Side-chain choices for a minibinder against lysozyme

This site on lysozyme poses a mixed chemical problem. It is built mostly from loops, where aromatic rings sit among charged side chains and exposed backbone groups. A binder has to cover the greasy surfaces without stripping water from polar groups and leaving them unpartnered. All structures and outcomes here are computed predictions, and none comes from a laboratory measurement.

Target sequence: MKRQATRFVVVHCSATPASMDVDAETIRAWHKDKGWSDIGYHLVIKRDGTVQNGRDLMSVGAHVRGHNGDSVGVCLIGGVDDEFTPEDNFTEAQKNALRTVLAGLLARFPGSELRGHRDFPDVHKACPSFDVRAWYFNR

Starting design, an 82-residue minibinder: MLKTNMKGLSYEKALSLLSIFFGMGNPEDDEESLELAKELLEISTEIIYVVEENGNFYLTFITKDGKTYTVKNMQEFIKIIQ

Predicted complex (target, then binder):
């Protein structure tokens, strides 16, 4: 199913420890095991900065309740320490890749708003474990 | 190897950490992960979170009837409690 509009570009984390080897296929398997048809995110950024495709970019995602029909989801691998406490533990390579990805997405979807997952009012997670808007716009 | 006894933490801290563990990779199901974390805390006399040197991690828990289980994620826990 295709999105009719793109109003948000949303940054998530996988909520996995830095030492855990996770990529888009890992998350796709997890989402399929819970009964989803495909990975819920549109893009995944690995710890080495590699950008992988998730769900088709123009499809309705599964990453923000109430906004899947009007948003693109980008997932950074990481975001918690070894005790599952939220932590901004993303690599320099990931942050660099994220800037490029977000610049491209915001240009492709003019008028869209950048948010972290936790910036939605009904979300009670620390995801993505840092203030995405402050990071992006103050640098 | 890191071992953390979840029952040695405050209820609120243990609930938060277990909810995050169950929610790995899952952006939408805050309430499900939270409810499963509550259930794990209720049914268990002991819950140990383990991180191995190779990066593998899991929960080992002992239920009130004395049985021991090991799970790597939410789906494995769901299969146990049906």
């Amino acid at each position: 199913m295709k999105r009719q509009a793109t109003r948000f570009v949303v940054v998530h984390c996988s909520a996995t420890p830095a030492s855990m080897d996770v990529d888009a296929e890992t998350i796709r398997a997890w989402h399929k095991d819970k009964g989803w048809s495909d990975i819920g995110y549109h893009l995944v950024i690995k710890r080495d900065g590699t950008v992988q495709n998730g769900r088709d970019l123009m499809s309705v995602g599964a990453h923000v309740r109430g906004h899947n029909g009007d948003s693109v989801g980008v997932c950074l691998i990481g975001g918690v320490d070894d005790e599952f406490t939220p932590e901004d533990n993303f690599t320099e390579a990931q942050k660099n890749a994220l800037r490029t990805v977000l610049a491209g997405l915001l240009a492709r979807f003019p008028g869209s708003e950048l948010r972290g997952h936790r910036d939605f009012p009904d979300v009670h997670k620390a995801c993505p474990s840092f203030d995405v808007r402050a990071w992006y716009f103050n640098r | 190897m890191l071992k953390t006894n979840m029952k040695g933490l405050s209820y609120e801290k243990a609930l938060s950490l277990l909810s995050i563990f169950f929610g790995m990779g899952n952006p939408e199901d805050d309430e499900e992960s939270l409810e499963l974390a509550k259930e794990l805390l209720e049914i268990s006399t002991e819950i140990i979170y383990v991180v191995e040197e190779n990066g593998n991690f899991y929960l080992t828990f002992i239920t009130k009837d004395g049985k021991t289980y090991t799970v790597k994620n939410m789906q494995e826990f769901i299969k146990i409690i049906q």

At the start, binder residues Ile20 and Phe21 in the first helix, with Tyr49 and Phe57 on the strands, gather around target Phe84. The binder loop from Met24 to Glu28 runs past target Ser14, Lys34, Trp36 and His63, and the second helix presents aspartates to target Lys34 and Lys125. Every edit is on the binder. Each mutant is made from and compared with the running best, which is initially the starting design.

Met24Glu/Glu28Met changes both ends of the loop. Met24 lies against target Thr16 and Phe84, while Glu28 rests on target Trp36 and Ala62 through Val64, hydrogen bonding to Asn68 and the His63 backbone. The mutant comes out behind in the prediction. It has no reliable placement, so its contacts cannot be read. A charge beside target Phe84 may be costly, but the pair does not separate the edits.

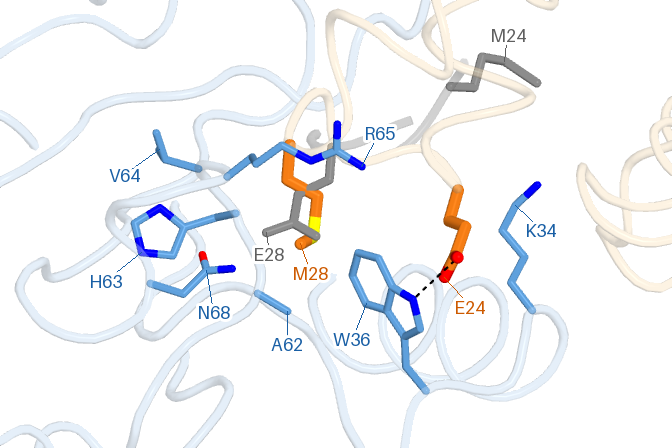
Met24Glu/Glu28Met near target Trp36, His63 and Asn68, with old side chains in gray, new ones in orange and target residues in blue. These views use one predicted model apiece and draw its polar contacts as dashes; the text goes by what most predictions agree on, which may be fewer bonds.

Asp29Trp replaces a second-helix residue that forms a salt bridge with target Lys34. The prediction puts it behind the starting design. The binder's position is again uncertain, and a plausible reading is that a bulky, neutral indole suits this lysine-rich edge less well than a small acid.

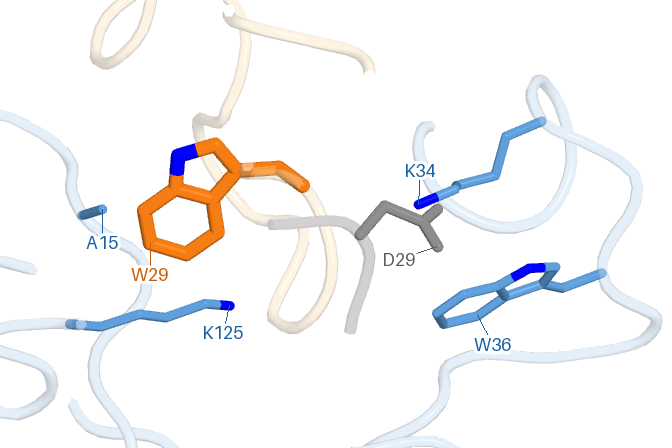
Asp29Trp with target Ala15, Lys34, Trp36 and Lys125.

Leu17Lys alters a first-helix residue that only grazes target Glu83, Phe84 and Thr85. This mutant comes out far ahead and becomes the running best. The lysine hydrogen bonds to target Thr85 and the Glu83 backbone. Elsewhere, binder Lys3 gains a salt bridge with target Asp82, and binder Ile20 reaches target Val80. Lysine probably works because its long chain delivers a donor to oxygens that leucine cannot bond with.

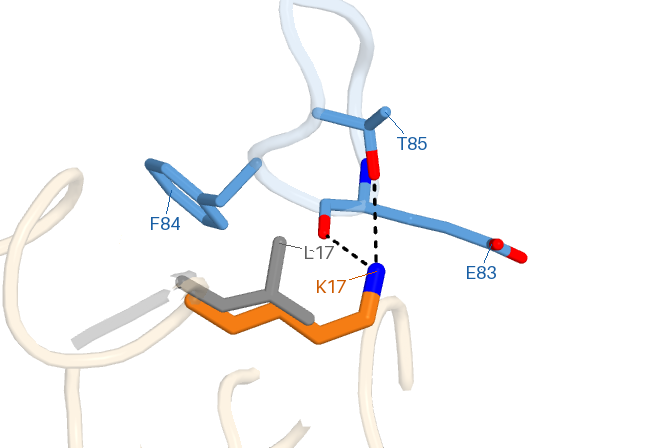
Leu17Lys beside target Glu83, Phe84 and Thr85.

Leu2Lys falls on the first strand, where the leucine now has no consistent partner on the target. It lands behind the running best. Lys2 does make a salt bridge with target Glu83, but binder Lys3 leaves target Asp82 and binder Ile20 leaves target Val80. The new ion pair may simply displace more useful contacts.

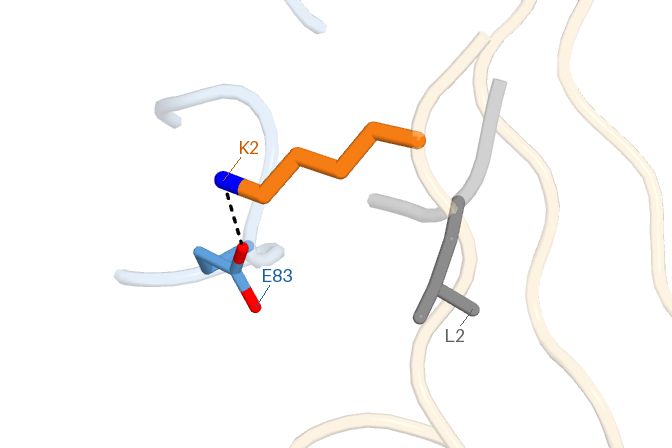
Leu2Lys beside target Glu83.

In Glu28Met/Asp30Glu, the original Glu28 touches target Trp36, Ala62 and His63 and hydrogen bonds to Asn68, while Asp30 leans on target Lys125. The pair comes out ahead in the prediction, and both edits are carried forward. Met28 covers the same patch, extends to target Val64 and Arg65, and bonds to that arginine through its own backbone. Glu30 hydrogen bonds to the backbone of target His124 and Lys125, and binder Asp29 forms a salt bridge with that lysine. Broader packing and a longer reach could each contribute, so neither edit gets sole credit.

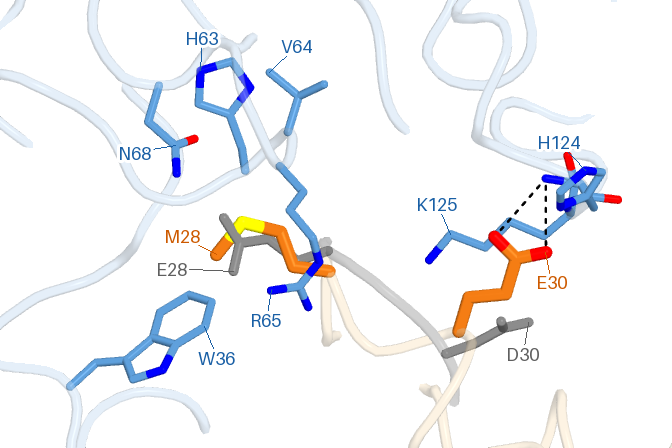
Glu28Met/Asp30Glu among target Trp36, His63, Arg65, His124 and Lys125.

Met24Gly/Asn26Asp edits the methionine lying across target Thr16, Met20 and Phe84, along with the asparagine that touches target Lys34 and bonds through its backbone to Lys125. The mutant falls far behind, and no dependable docking emerges. Glycine would remove nonpolar cover and loosen the loop, which is a likely cause, although the added charge at position 26 may share the blame.

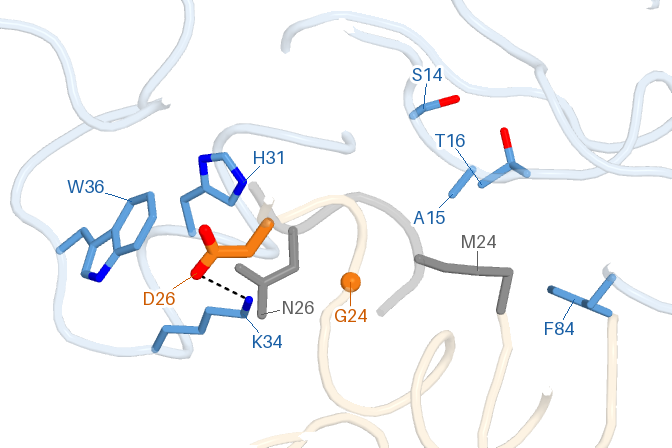
Met24Gly/Asn26Asp with target Thr16, His31, Lys34, Trp36 and Phe84.

Tyr49Leu is on the second strand, where the tyrosine at this stage makes no lasting target contact. In the prediction it comes out behind. Leu49 settles against target Glu83 and Phe84, while the binder's Lys3 and Ile20 lose their respective holds on target Asp82 and Val80. In this background, the local gain apparently does not pay for the rearrangement.

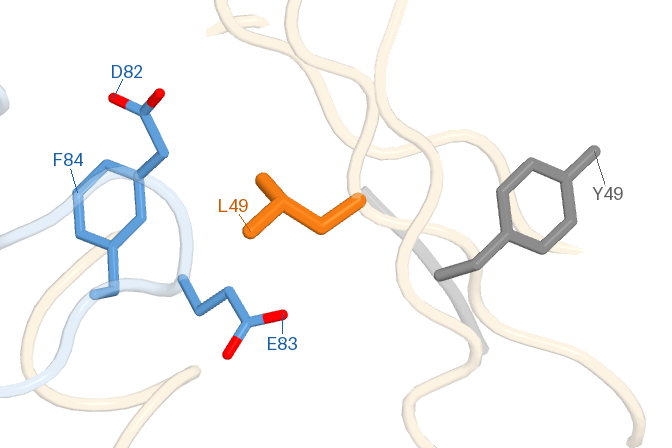
Tyr49Leu beside target Asp82, Glu83 and Phe84.

Met28Tyr puts a ring where methionine spans target Trp36 and Ala62 through Arg65. It trails the running best by a wide margin. Tyrosine keeps those partners and even adds hydrogen bonds to target Asn68 and the His63 backbone, so the local contacts do not explain the result. Binder Lys3 and Ile20 again lose contacts, which hints that fitting the rigid ring shifts the binder as a whole.

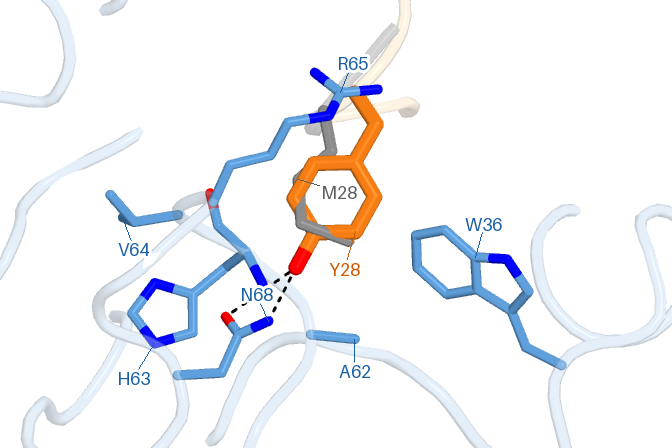
Met28Tyr against target Trp36, Ala62 through Arg65, and Asn68.

Phe21Ala/Pro27Ser changes a helix residue resting on target Phe84 and a loop residue nestled among target His31, Trp36, Tyr41 and His63. The prediction places this mutant far behind. Ala21 still touches target Phe84. Ser27 hydrogen bonds to target Tyr41 and the His63 backbone and touches His12, but no longer lies against Trp36. The polar contacts probably cannot replace the lost nonpolar surface and proline's rigidity, though either edit could dominate.

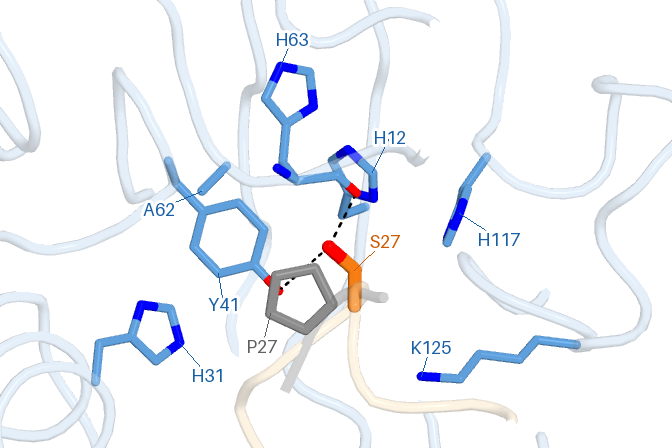
Pro27Ser among target His12, His31, Tyr41 and His63.

Tyr49Leu/Phe57Pro edits the second and third strands together. Tyr49 has no regular partner, whereas Phe57 contacts target Pro17, Met20, Asp82 and Phe84. This combination comes out ahead, and both edits join the running best. Leu49 meets target Phe84, and Pro57 keeps target Met20 and Phe84. Binder Val51 gains target Pro17 and Asp82, and binder Leu2 also reaches that aspartate.

Since Tyr49Leu alone comes out behind, the benefit depends on Phe57Pro, by itself or in combination. Removing the large ring may let the strands sit closer to the target. The same Lys3 and Ile20 contacts disappear from the binder here too, so their loss alone cannot account for the earlier setbacks.

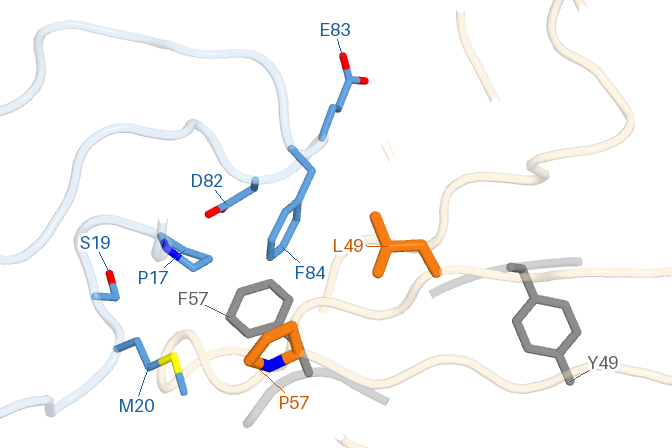
Tyr49Leu/Phe57Pro with target Pro17, Met20, Asp82 and Phe84.

Phe21Asp/Leu49Ala replaces side chains that both press on target Phe84. It comes out far behind, with no trustworthy arrangement of the complex. Setting a carboxylate against the ring while trimming its nonpolar surroundings would be expected to weaken binding, but the share of each edit is unknown.

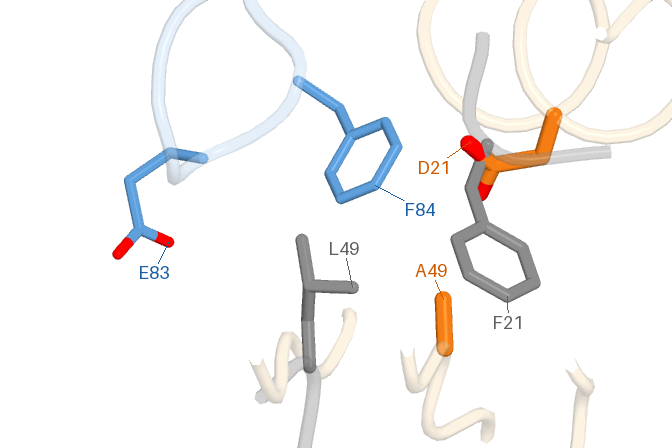
Phe21Asp/Leu49Ala near target Glu83 and Phe84.

Asn26Ile exchanges the loop asparagine, which now hydrogen bonds to target Lys34 and, through its backbone, to Lys125. The result is about level, so Asn26 stays. Isoleucine gives up those bonds and lies against target Lys34 and Trp36, while binder Glu32 picks up a salt bridge with target Lys34. The gains and losses seem to cancel.

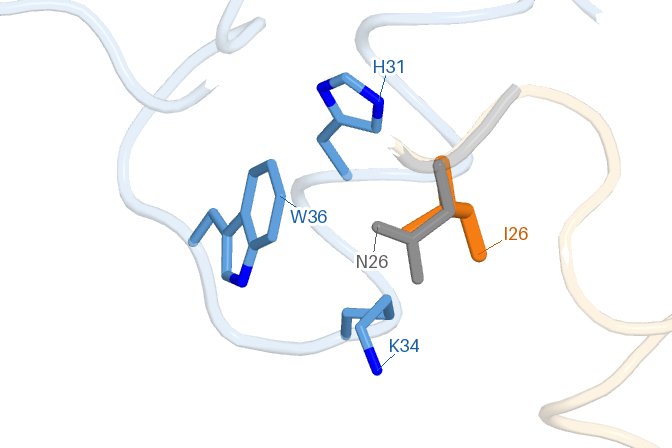
Asn26Ile beside target His31, Lys34 and Trp36.

Met28Glu restores the starting residue where methionine covers target Trp36 and Ala62 through Val64. The prediction shows essentially no change, and Met28 is kept. Glutamate packs less broadly but hydrogen bonds to target Asn68 and the backbone from His63 to Arg65. Either flexible side chain appears to fit, which cautions against crediting methionine for the earlier gain from Glu28Met/Asp30Glu.

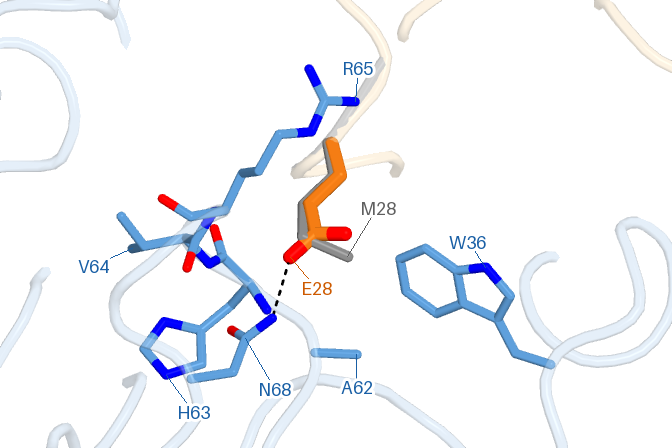
Met28Glu with target Trp36, His63, Val64, Arg65 and Asn68.

Leu2Phe/Glu30Lys enlarges a residue touching target Asp82 and reverses the charge of one bonded to the backbone of target His124 and Lys125. This mutant roughly ties with the running best and is not carried forward. Phe2 keeps the contact with target Asp82. Lys30 turns to target Arg65, and binder Asp29 loses its salt bridge with target Lys125. Unless the edits offset each other, this edge seems to accept more than one arrangement.

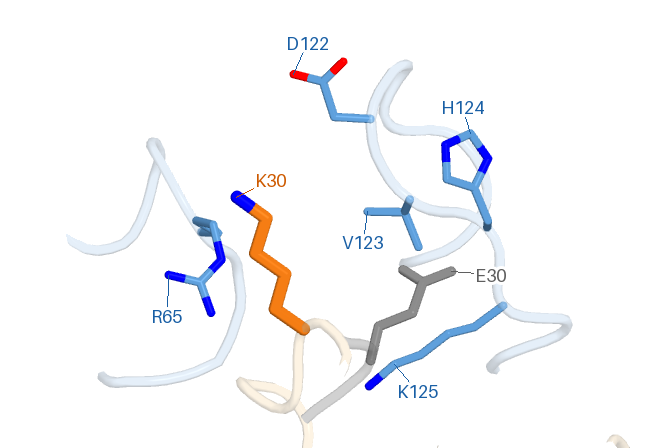
Glu30Lys with target Arg65 and Asp122 through Lys125.

Glu30Gln/Leu49Pro neutralizes that same glutamate beside target His124 and Lys125 and replaces the leucine on target Phe84. It ends up far behind in the prediction. Gln30 still finds target backbone, at Asp122 and His124, but Pro49 has no persistent contact, and binder Asp29 loses its salt bridge. Proline is the likelier culprit, since it lacks the amide hydrogen used in strand pairing, although the pair does not prove this.

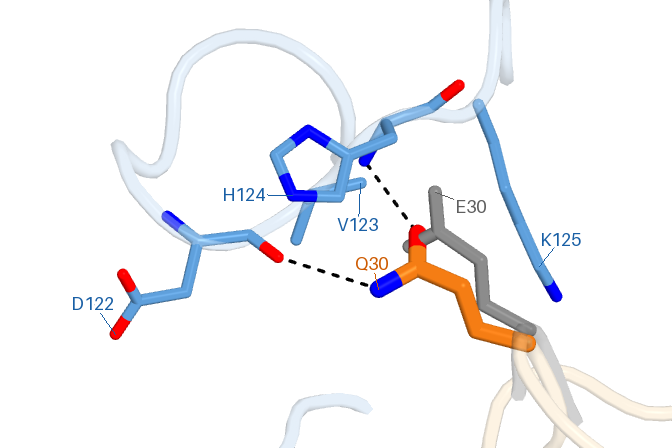
Glu30Gln beside target Asp122, Val123, His124 and Lys125.

Phe21Leu puts an aliphatic side chain in place of the ring facing target Phe84. It comes out neither ahead nor behind to any clear degree, and Phe21 remains. Leucine keeps the contact, and binder Met24 gains target Met20. Alongside the alanine and aspartate mutants, this suggests that hydrophobic bulk matters more here than aromaticity.

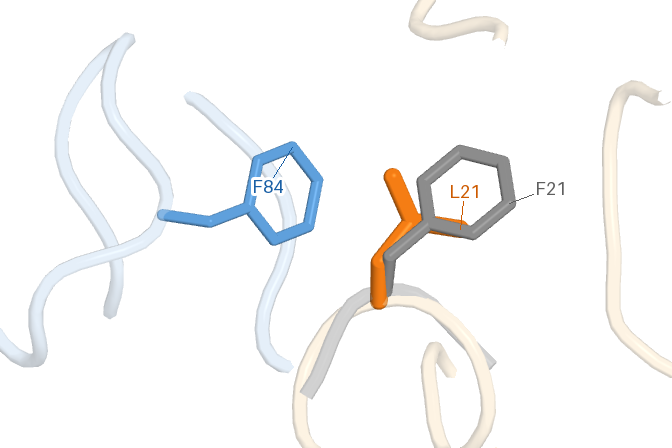
Phe21Leu against target Phe84.

Met24Trp/Pro27His enlarges the loop's methionine, on target Thr16 and Phe84, and its proline, on target Trp36, Tyr41 and His63. The prediction leaves the mutant far behind. Trp24 retains its partners and adds target Met20. His27 moves toward target His12 and His117, bonding to Tyr41 and the Cys13 backbone but abandoning Trp36 and His63. Crowding or a changed loop shape may be responsible, with neither edit isolated.

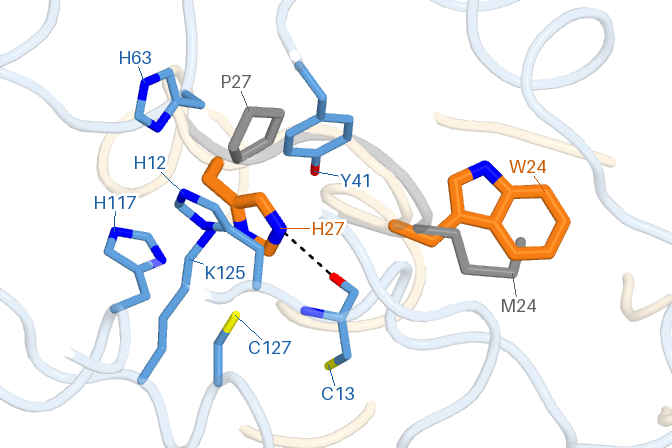
Met24Trp/Pro27His with target His12, Cys13, Tyr41, His63 and His117.

The best design overall carries Leu17Lys/Glu28Met/Asp30Glu/Tyr49Leu/Phe57Pro. It comes out far ahead of the start, and its interface is predicted with confidence.

Its sequence: MLKTNMKGLSYEKALSKLSIFFGMGNPMDEEESLELAKELLEISTEIILVVEENGNPYLTFITKDGKTYTVKNMQEFIKIIQ

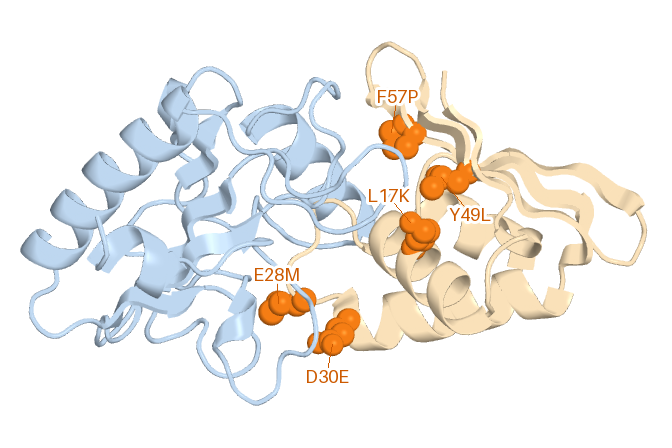
The whole final complex, with the target in pale blue, the binder in pale orange and the side chains that differ from the start as orange spheres.

The predictions favor a binder that surrounds target Phe84 with nonpolar side chains, here at positions 20, 21, 24, 49, 51 and 57. Phenylalanine or leucine serves at 21, while leucine at 49 is favored only in company with proline at 57. Beside this cluster, the best-supported single choice is lysine at binder position 17, donating hydrogen bonds to target Thr85 and the Glu83 backbone.

In the binder loop, the favored arrangement has Gly25 bonding through its backbone to target Ser14 and His31, Pro27 among the target's aromatic rings, and a flexible methionine or glutamate at 28. Position 26 accepts asparagine or isoleucine. Aspartate at 29 and glutamate at 30 suit the edge near target Lys125, though the charge at 30 appears negotiable.

The predictions disfavor tyrosine at 28, tryptophan at 29 and lysine at 2. On the weaker evidence of paired edits, they also argue against acids or tiny side chains at 21 and 24, proline at 49, and replacing Pro27. An added hydrogen bond or salt bridge is a poor guide by itself, because several mutants gain such contacts and still come out behind.